Fitting a nanobody to a STAS/SEC14 domain-containing protein

This site poses a problem of mixed chemistry: a binder must cover hydrophobic side chains, pair with exposed strand backbone and accommodate an acidic loop, all at once. The target is a STAS/SEC14 domain-containing protein, and the binder is a 119-residue nanobody. Nothing here is measured experimentally; all structures and binding effects are computational predictions.

Target sequence: MNLNPPHNLPSNFKLEKVLETNIGIIYFYGNIVVVEAKEGTTVSHKSGFSTLLQGLAYLGTKPWVYIAHRVQSYSVKPTDYKYLNKVTTLKAMVVVAYSDIARSNAELESKFCKKPFAVFDDLTLAAIWGKQFIK

Starting nanobody: QVKLEESGGGLVQAGRSLRLSCAASEHTSRIGPGGWFRQAPGKERESVAVIDESGKFISYADSVKGRFTISRDNAKKTLYLQMNSLKPEDTAVYYCAAVIRGGIYSDSWGQGTQVTVSS

Modelled complex:
Amino acid sequence: MNLNPPHNLPSNFKLEKVLETNIGIIYFYGNIVVVEAKEGTTVSHKSGFSTLLQGLAYLGTKPWVYIAHRVQSYSVKPTDYKYLNKVTTLKAMVVVAYSDIARSNAELESKFCKKPFAVFDDLTLAAIWGKQFIK
Amino acid sequence: QVKLEESGGGLVQAGRSLRLSCAASEHTSRIGPGGWFRQAPGKERESVAVIDESGKFISYADSVKGRFTISRDNAKKTLYLQMNSLKPEDTAVYYCAAVIRGGIYSDSWGQGTQVTVSS
């Protein structure tokens, strides 16, 4: 399948699968998973569980990194990180956010996540950093 | 906060070389993955070269492959960009960035250094 990636990532990161879901679009650059939630969505266990199951079915036992690419304004239920914390194949969490407010919100979220957690304003740095956890 | 400082920019004739340096402050214990980015007037910032903490993963923009070399000196907490065979199209403000660990991981960016390549 030959997909046209919407992100300007280094060519080493090949887009292998796209899932269009109720909460947004999920891009699989191998085991680097970029999630772009829809404007105005609340991302929670309730709204995201079926998407998580689809992603895990595709990834199988492979270690992976979750990059929340926050190009749209949406809400996250931070206490639901307890469900992501249980996913043993998930090796790191990254939030890419472009405003001071969005970065501050991500720092608050980090207190609920037990995985290595990063907040960047660049998707390429996020992918490079994340790759170190799954090589 | 960790500060990154770029140096080595300037005005240079096409075909010539420049070497950019990016040093983290003395208070930084170490720097993680990093890279060089550039922004020309009226354009979005683009990745030029990136390098992981070990130095084993390196990637370049197609427009600079074979001409630019990224490297790092972890003891000096410094990133370098050797820019050979410079072209007028390379004219931009060049920024370095690197991942820093505090309570969480975050990126730190330099202020930028101007590179101008005259024909």

Numbering is sequential along each chain, without an antibody scheme. On the target, Ala118 and Phe120 lie in a strand, Leu125, Ile128 and Trp129 in a helix, and Asp121 and Asp122 in the loop between them. Another loop carries Pro10 to Phe13. Each candidate is built on the baseline, the best design so far, and compared with it.

Candidate 1. Y105F removes a hydroxyl in CDR3. The binder's Tyr105 rests against the target's Ala118 and Trp129, and its backbone hydrogen-bonds to those of Phe117 and Val119. With Y105F, predicted affinity falls sharply. No reliable binding arrangement emerges, and the contacts do not explain why the hydroxyl should matter so much.

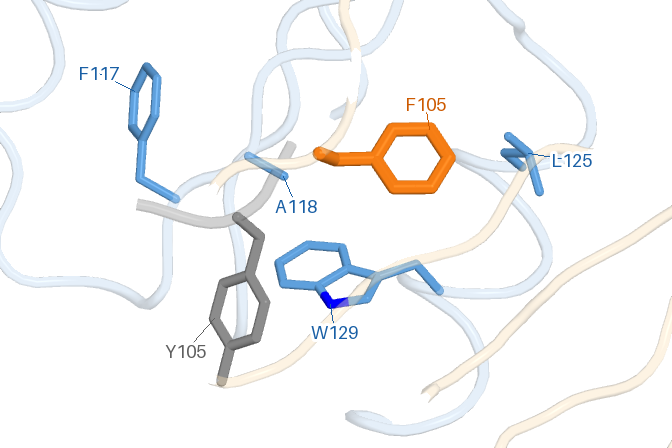
Y105F laid onto the baseline pose near Phe117, Ala118 and Trp129, with the old side chain gray, the new one orange and target residues blue. In every panel, a dashed line is a polar contact in that particular model; the text goes by what most predictions agree on, which may be fewer bonds.

Candidate 2. E53P and F57W change CDR2, and V99T changes CDR3. Glu53 grazes the target's Gln132, Phe57 lies against Asn12, Phe13, Ile128 and Lys131, and Val99 meets Phe120 and Trp129. Following these swaps, the target is predicted to be bound far worse than by the baseline. The binder's placement becomes uncertain. Backbone restriction, extra bulk or added polarity could each be responsible.

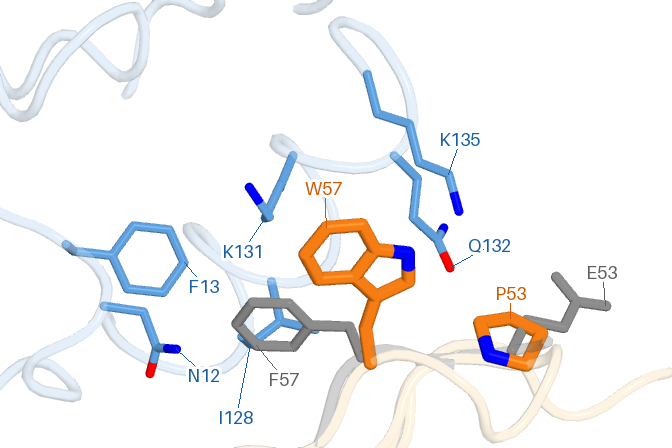
F57W and E53P laid onto the baseline pose near the target's Phe13, Ile128 and Gln132.

Candidate 3. S59H replaces a CDR2 serine that touches the target's Pro10 and hydrogen-bonds to Asn12. With S59H in place, modelled binding drops steeply. His59 keeps Pro10 but bonds to the backbone of Ser11 instead, while the binder's Phe57 loses the target's Phe13. The ring may be too bulky to sit beside this loop without disturbing its neighbors.

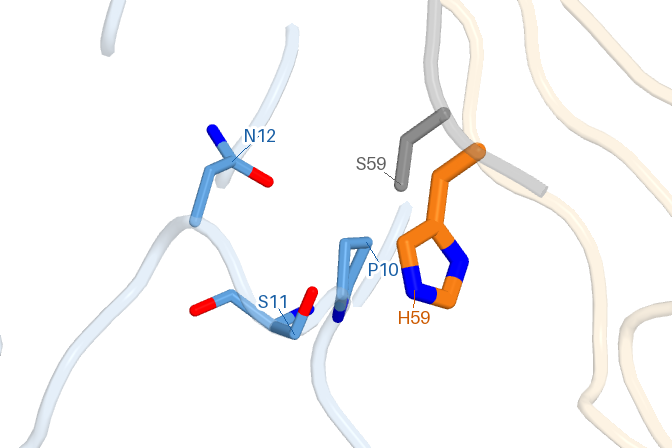
S59H beside the target's Pro10, Ser11 and Asn12.

Candidate 4. G34F, F57R and Y105N touch all three CDRs. Gly34 brushes the target's Leu125, Phe57 spans Phe13 and Ile128, and Tyr105 covers Ala118 and Trp129. Once these swaps are introduced, the nanobody is expected to be a much weaker binder. It finds no dependable position. Trading two interface rings for polar groups is a plausible cause, though no swap is isolated.

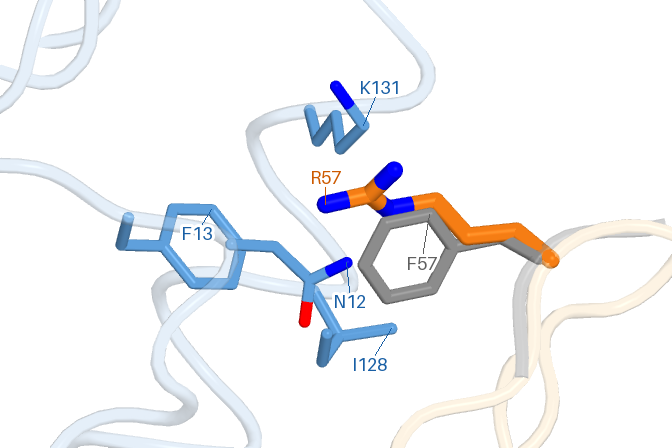
F57R laid onto the baseline pose near the target's Asn12, Phe13, Ile128 and Lys131.

Candidate 5. Y105I puts a branched aliphatic side chain where tyrosine lies on the target's Ala118 and Trp129. The predicted change in binding is a large decrease. Ile105 only skims Val119, and the backbone pairing at this position is gone. Hydrophobicity alone seems insufficient; a broad ring may help seat CDR3 along the strand.

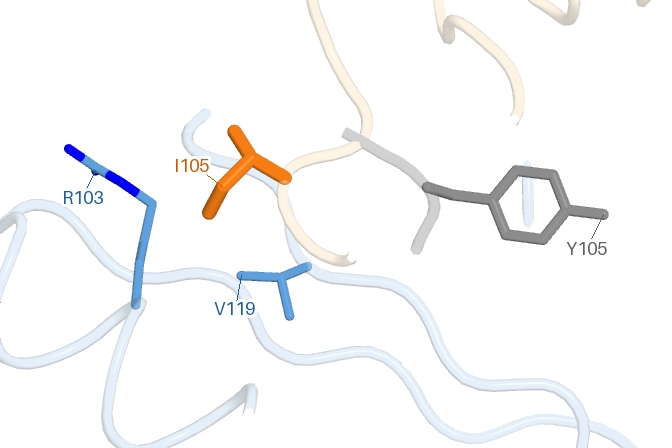
Y105I near the target's Arg103 and Val119, with the old binder laid onto the new pose.

Candidate 6. S54E, V99P and Y105W come together. Ser54 in CDR2 makes no lasting contact, Val99 meets the target's Phe120 and Trp129, and Tyr105 pairs with the strand. With these swaps, computed affinity falls a long way. The binder docks differently: Glu54 stays free, Pro99 keeps only Phe120, and Trp105 just reaches Asp121. Proline may reshape CDR3, but the effects cannot be separated.

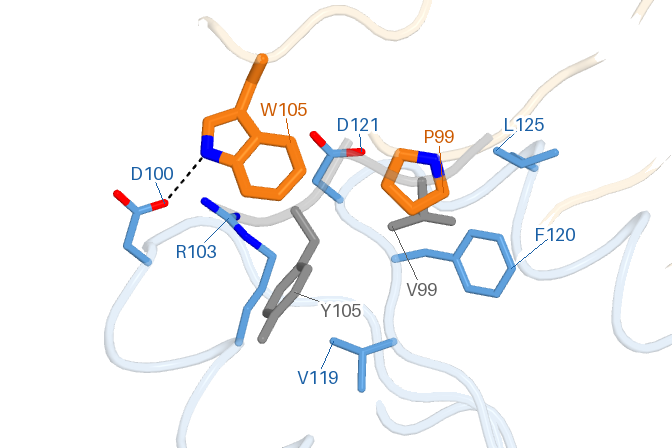
Y105W and V99P near the target's Phe120 and Asp121, with the old binder laid onto the new pose.

Candidate 7. V99F enlarges the binder residue that sits against the target's Phe120 and Trp129. Following V99F, the target is expected to be held far less well than by the baseline. The modelled complex is unreliable. The space beside these target rings probably fits valine but not another ring.

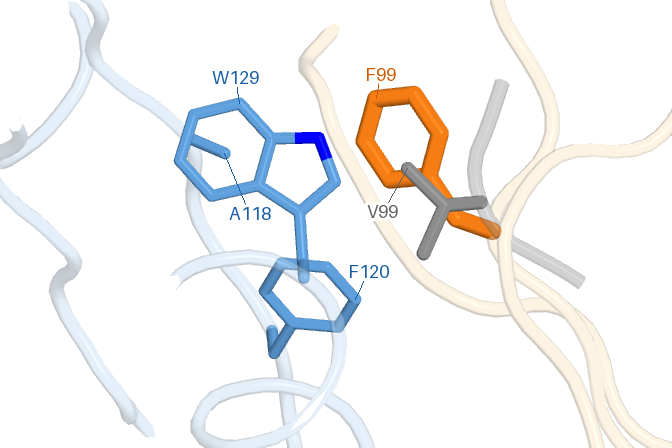
V99F beside the target's Ala118, Phe120 and Trp129.

Candidate 8. F57L, Y105W and D107Y are combined. Phe57 contacts the target's Phe13 and Ile128, and Tyr105 its Ala118 and Trp129. Asp107 in CDR3 lies on Phe120 and Leu125 and hydrogen-bonds to the backbone of Asp121, close to that residue's own negative charge. With these in place, predicted binding falls heavily. No trustworthy arrangement remains to show which swap is at fault.

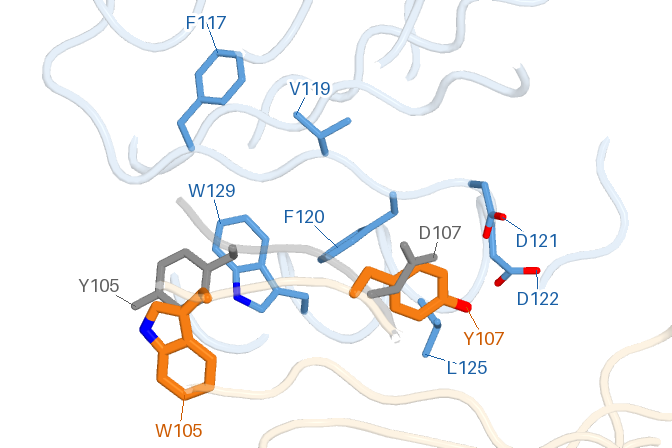
D107Y and Y105W laid onto the baseline pose near the target's Phe120, Asp121 and Trp129.

Candidate 9. R101K, G102R and D107Y all alter CDR3. Arg101 and Gly102 have no stable partner, while Asp107 sits by the target's Phe120, Asp121 and Leu125. Once they are introduced, the nanobody becomes a far weaker binder in the prediction. Its docking is unresolved. Suspicion falls on D107Y, the only swap at a contact position, though this is not proof.

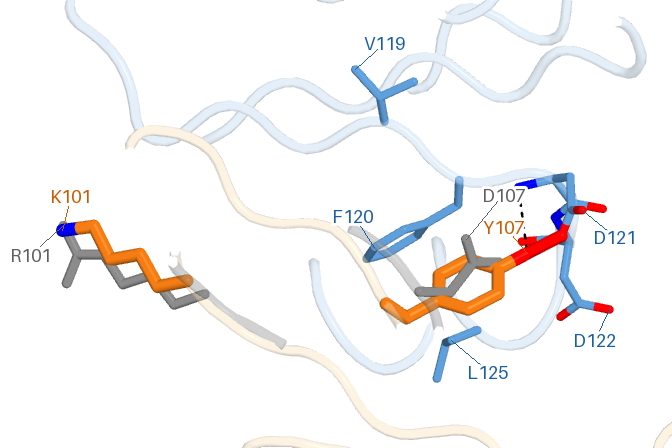
D107Y and R101K, with the target's Phe120, Asp121 and Leu125.

Candidate 10. D107F alone removes the binder's acid beside the target's Asp121 and offers a ring to Phe120 and Leu125. The computed effect on binding is a large loss, with no well-defined complex. Any relief of charge repulsion is apparently outweighed. As with tyrosine, the ring may simply be too big.

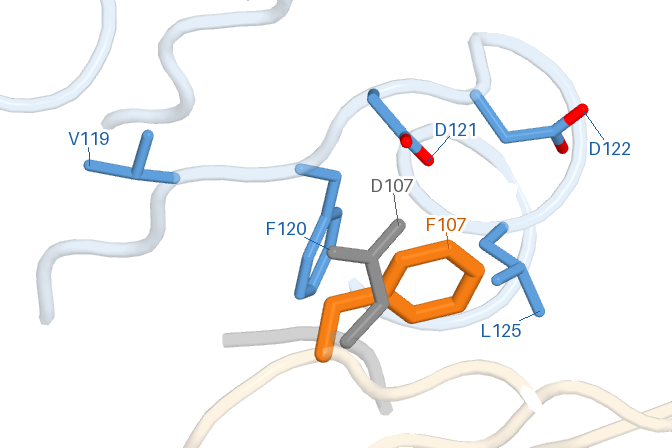
D107F laid onto the baseline pose near the target's Phe120, Asp121 and Leu125.

Candidate 11. S106D changes a CDR3 serine that lightly touches the target's Val119 and Phe120. With S106D, predicted affinity drops markedly, and the binder has no settled placement. A new carboxylate may be costly next to hydrophobic strand residues on an already acidic surface.

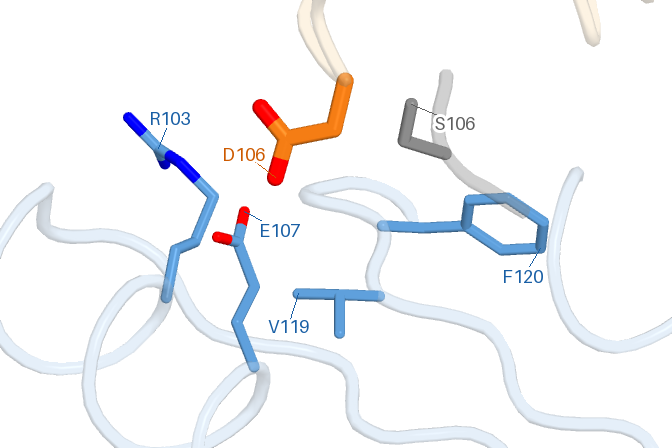
S106D laid onto the baseline pose near the target's Glu107, Val119 and Phe120.

Candidate 12. G34W puts tryptophan in CDR1, where glycine only brushes the target's Leu125. Following G34W, the target is predicted to be bound better than by the baseline. Trp34 itself makes no persistent target contact. Elsewhere, the binder's Arg45 gains a salt bridge to Asp121, Ser47 reaches Thr124, and Lys65 hydrogen-bonds to Ser11. Meanwhile Pro33 loses Gln132, Ser59 its bond to Asn12, and Trp109 its contact with Leu125. The benefit seems indirect, perhaps through packing within the nanobody. This design becomes the baseline.

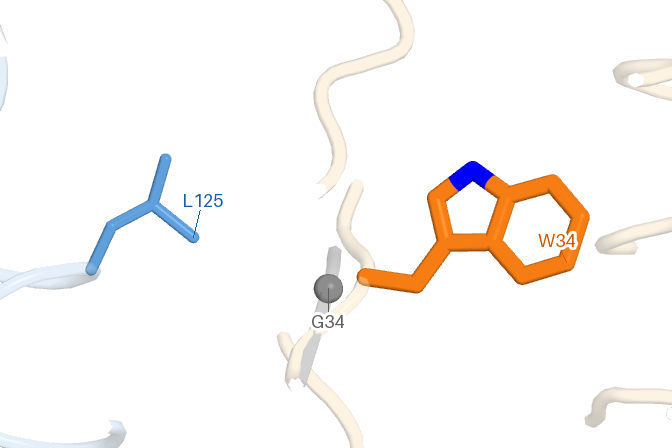
G34W and the target's Leu125.

Candidate 13. V99N replaces a valine that now touches the target's Phe120, Leu125 and Trp129. With V99N in place, modelled binding falls sharply. Asn99 retains only Phe120. The binder's Arg45 also loses its bridge to Asp121, Phe57 loses Asn12, and Ile104 loses Phe117. A polar amide probably suits this hydrophobic patch poorly, and the baseline stands.

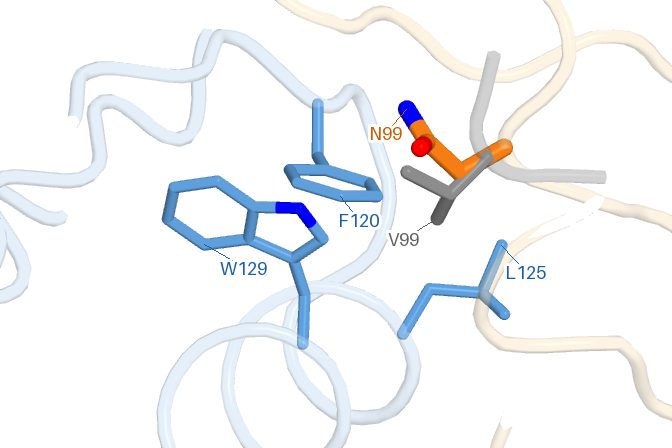
V99N beside the target's Phe120, Leu125 and Trp129.

Candidate 14. D107V replaces the aspartate that lies on the target's Phe120 and Leu125 and bonds to the backbone of Asp121. Once D107V is introduced, the nanobody is predicted to be a tighter binder. Val107 keeps the hydrophobic contacts and gives up both the hydrogen bond and the charge repulsion. The binder's Arg45 loses its bridge to Asp121, and Ile104 and Tyr105 lose their links to Phe117. Valine likely wins by removing the charge without the bulk of a ring. It joins Trp34 in the baseline.

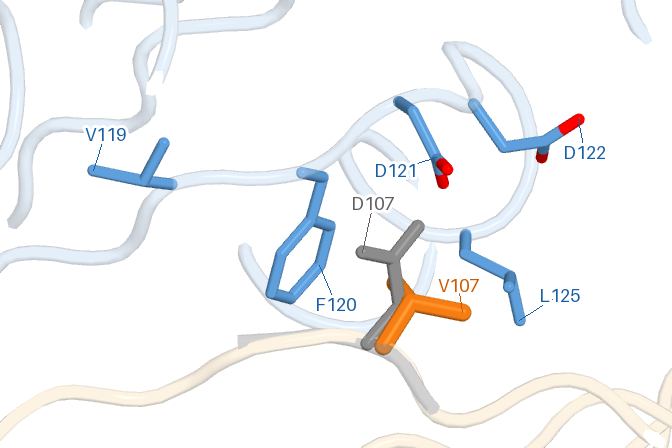
D107V beside the target's Phe120, Asp121 and Leu125.

Candidate 15. S59T, G102R and Y105W are made together. Ser59 touches the target's Pro10, Gly102 has no regular partner, and Tyr105 lies on Ala118, Phe120 and Trp129 while pairing with the backbone of Val119. The predicted change in binding is an increase. Thr59 adds Asn12 and Ile128, and Arg102 stays unengaged. Trp105 keeps Ala118, Trp129 and the backbone bond but not Phe120, while the binder's Ile104 trades Val119 for Phe117 and Ala118. Threonine's methyl may improve the fit, but credit belongs to the set, and all three are kept. Y105W and G102R also appear in losing candidates, so their surroundings seem to matter.

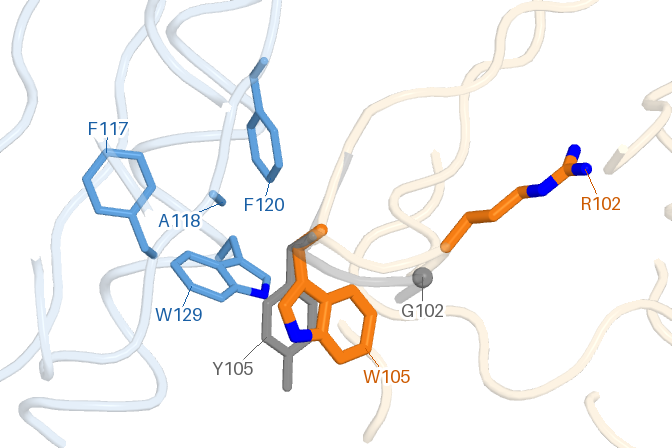
Y105W and G102R, with the target's Phe117, Ala118, Phe120 and Trp129.

The best design overall is candidate 15, carrying G34W, S59T, G102R, Y105W and D107V. It is predicted to bind far better than the start, with a confidently modelled interface.

Final nanobody: QVKLEESGGGLVQAGRSLRLSCAASEHTSRIGPWGWFRQAPGKERESVAVIDESGKFITYADSVKGRFTISRDNAKKTLYLQMNSLKPEDTAVYYCAAVIRRGIWSVSWGQGTQVTVSS

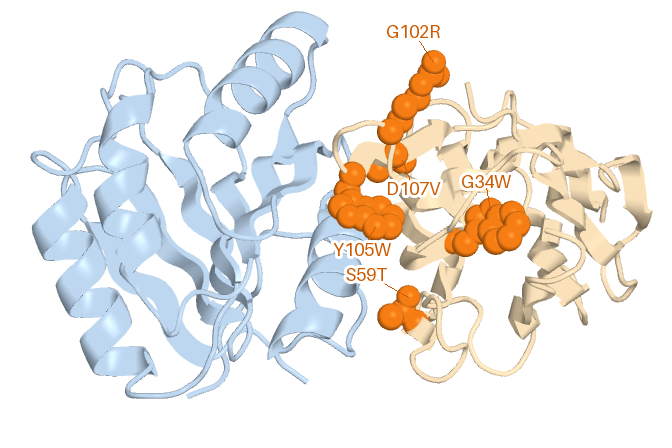
The final complex, with the target pale blue, the binder pale orange and the changed side chains as orange spheres.

The predictions favor compact hydrophobic side chains against the target's Phe120 and Leu125, with valine at binder positions 99 and 107. Position 105 does best with tyrosine or, in the final setting, tryptophan, covering Ala118 and Trp129 while its backbone pairs with Val119. Phe57 and a small residue at 59 bridge the target's Pro10 to Phe13 loop and Ile128, and tryptophan at 34 appears to help indirectly.

The framework contributes too. The binder's Arg45 and Trp109 engage the target's acidic loop, Phe37 lies on Asp122 and Leu125, and Asp62 and Lys65 hydrogen-bond to Ser11. The predictions argue against rings at binder positions 99 and 107, a polar residue at 99, histidine at 59, phenylalanine or isoleucine at 105, and acids at 106 or 107.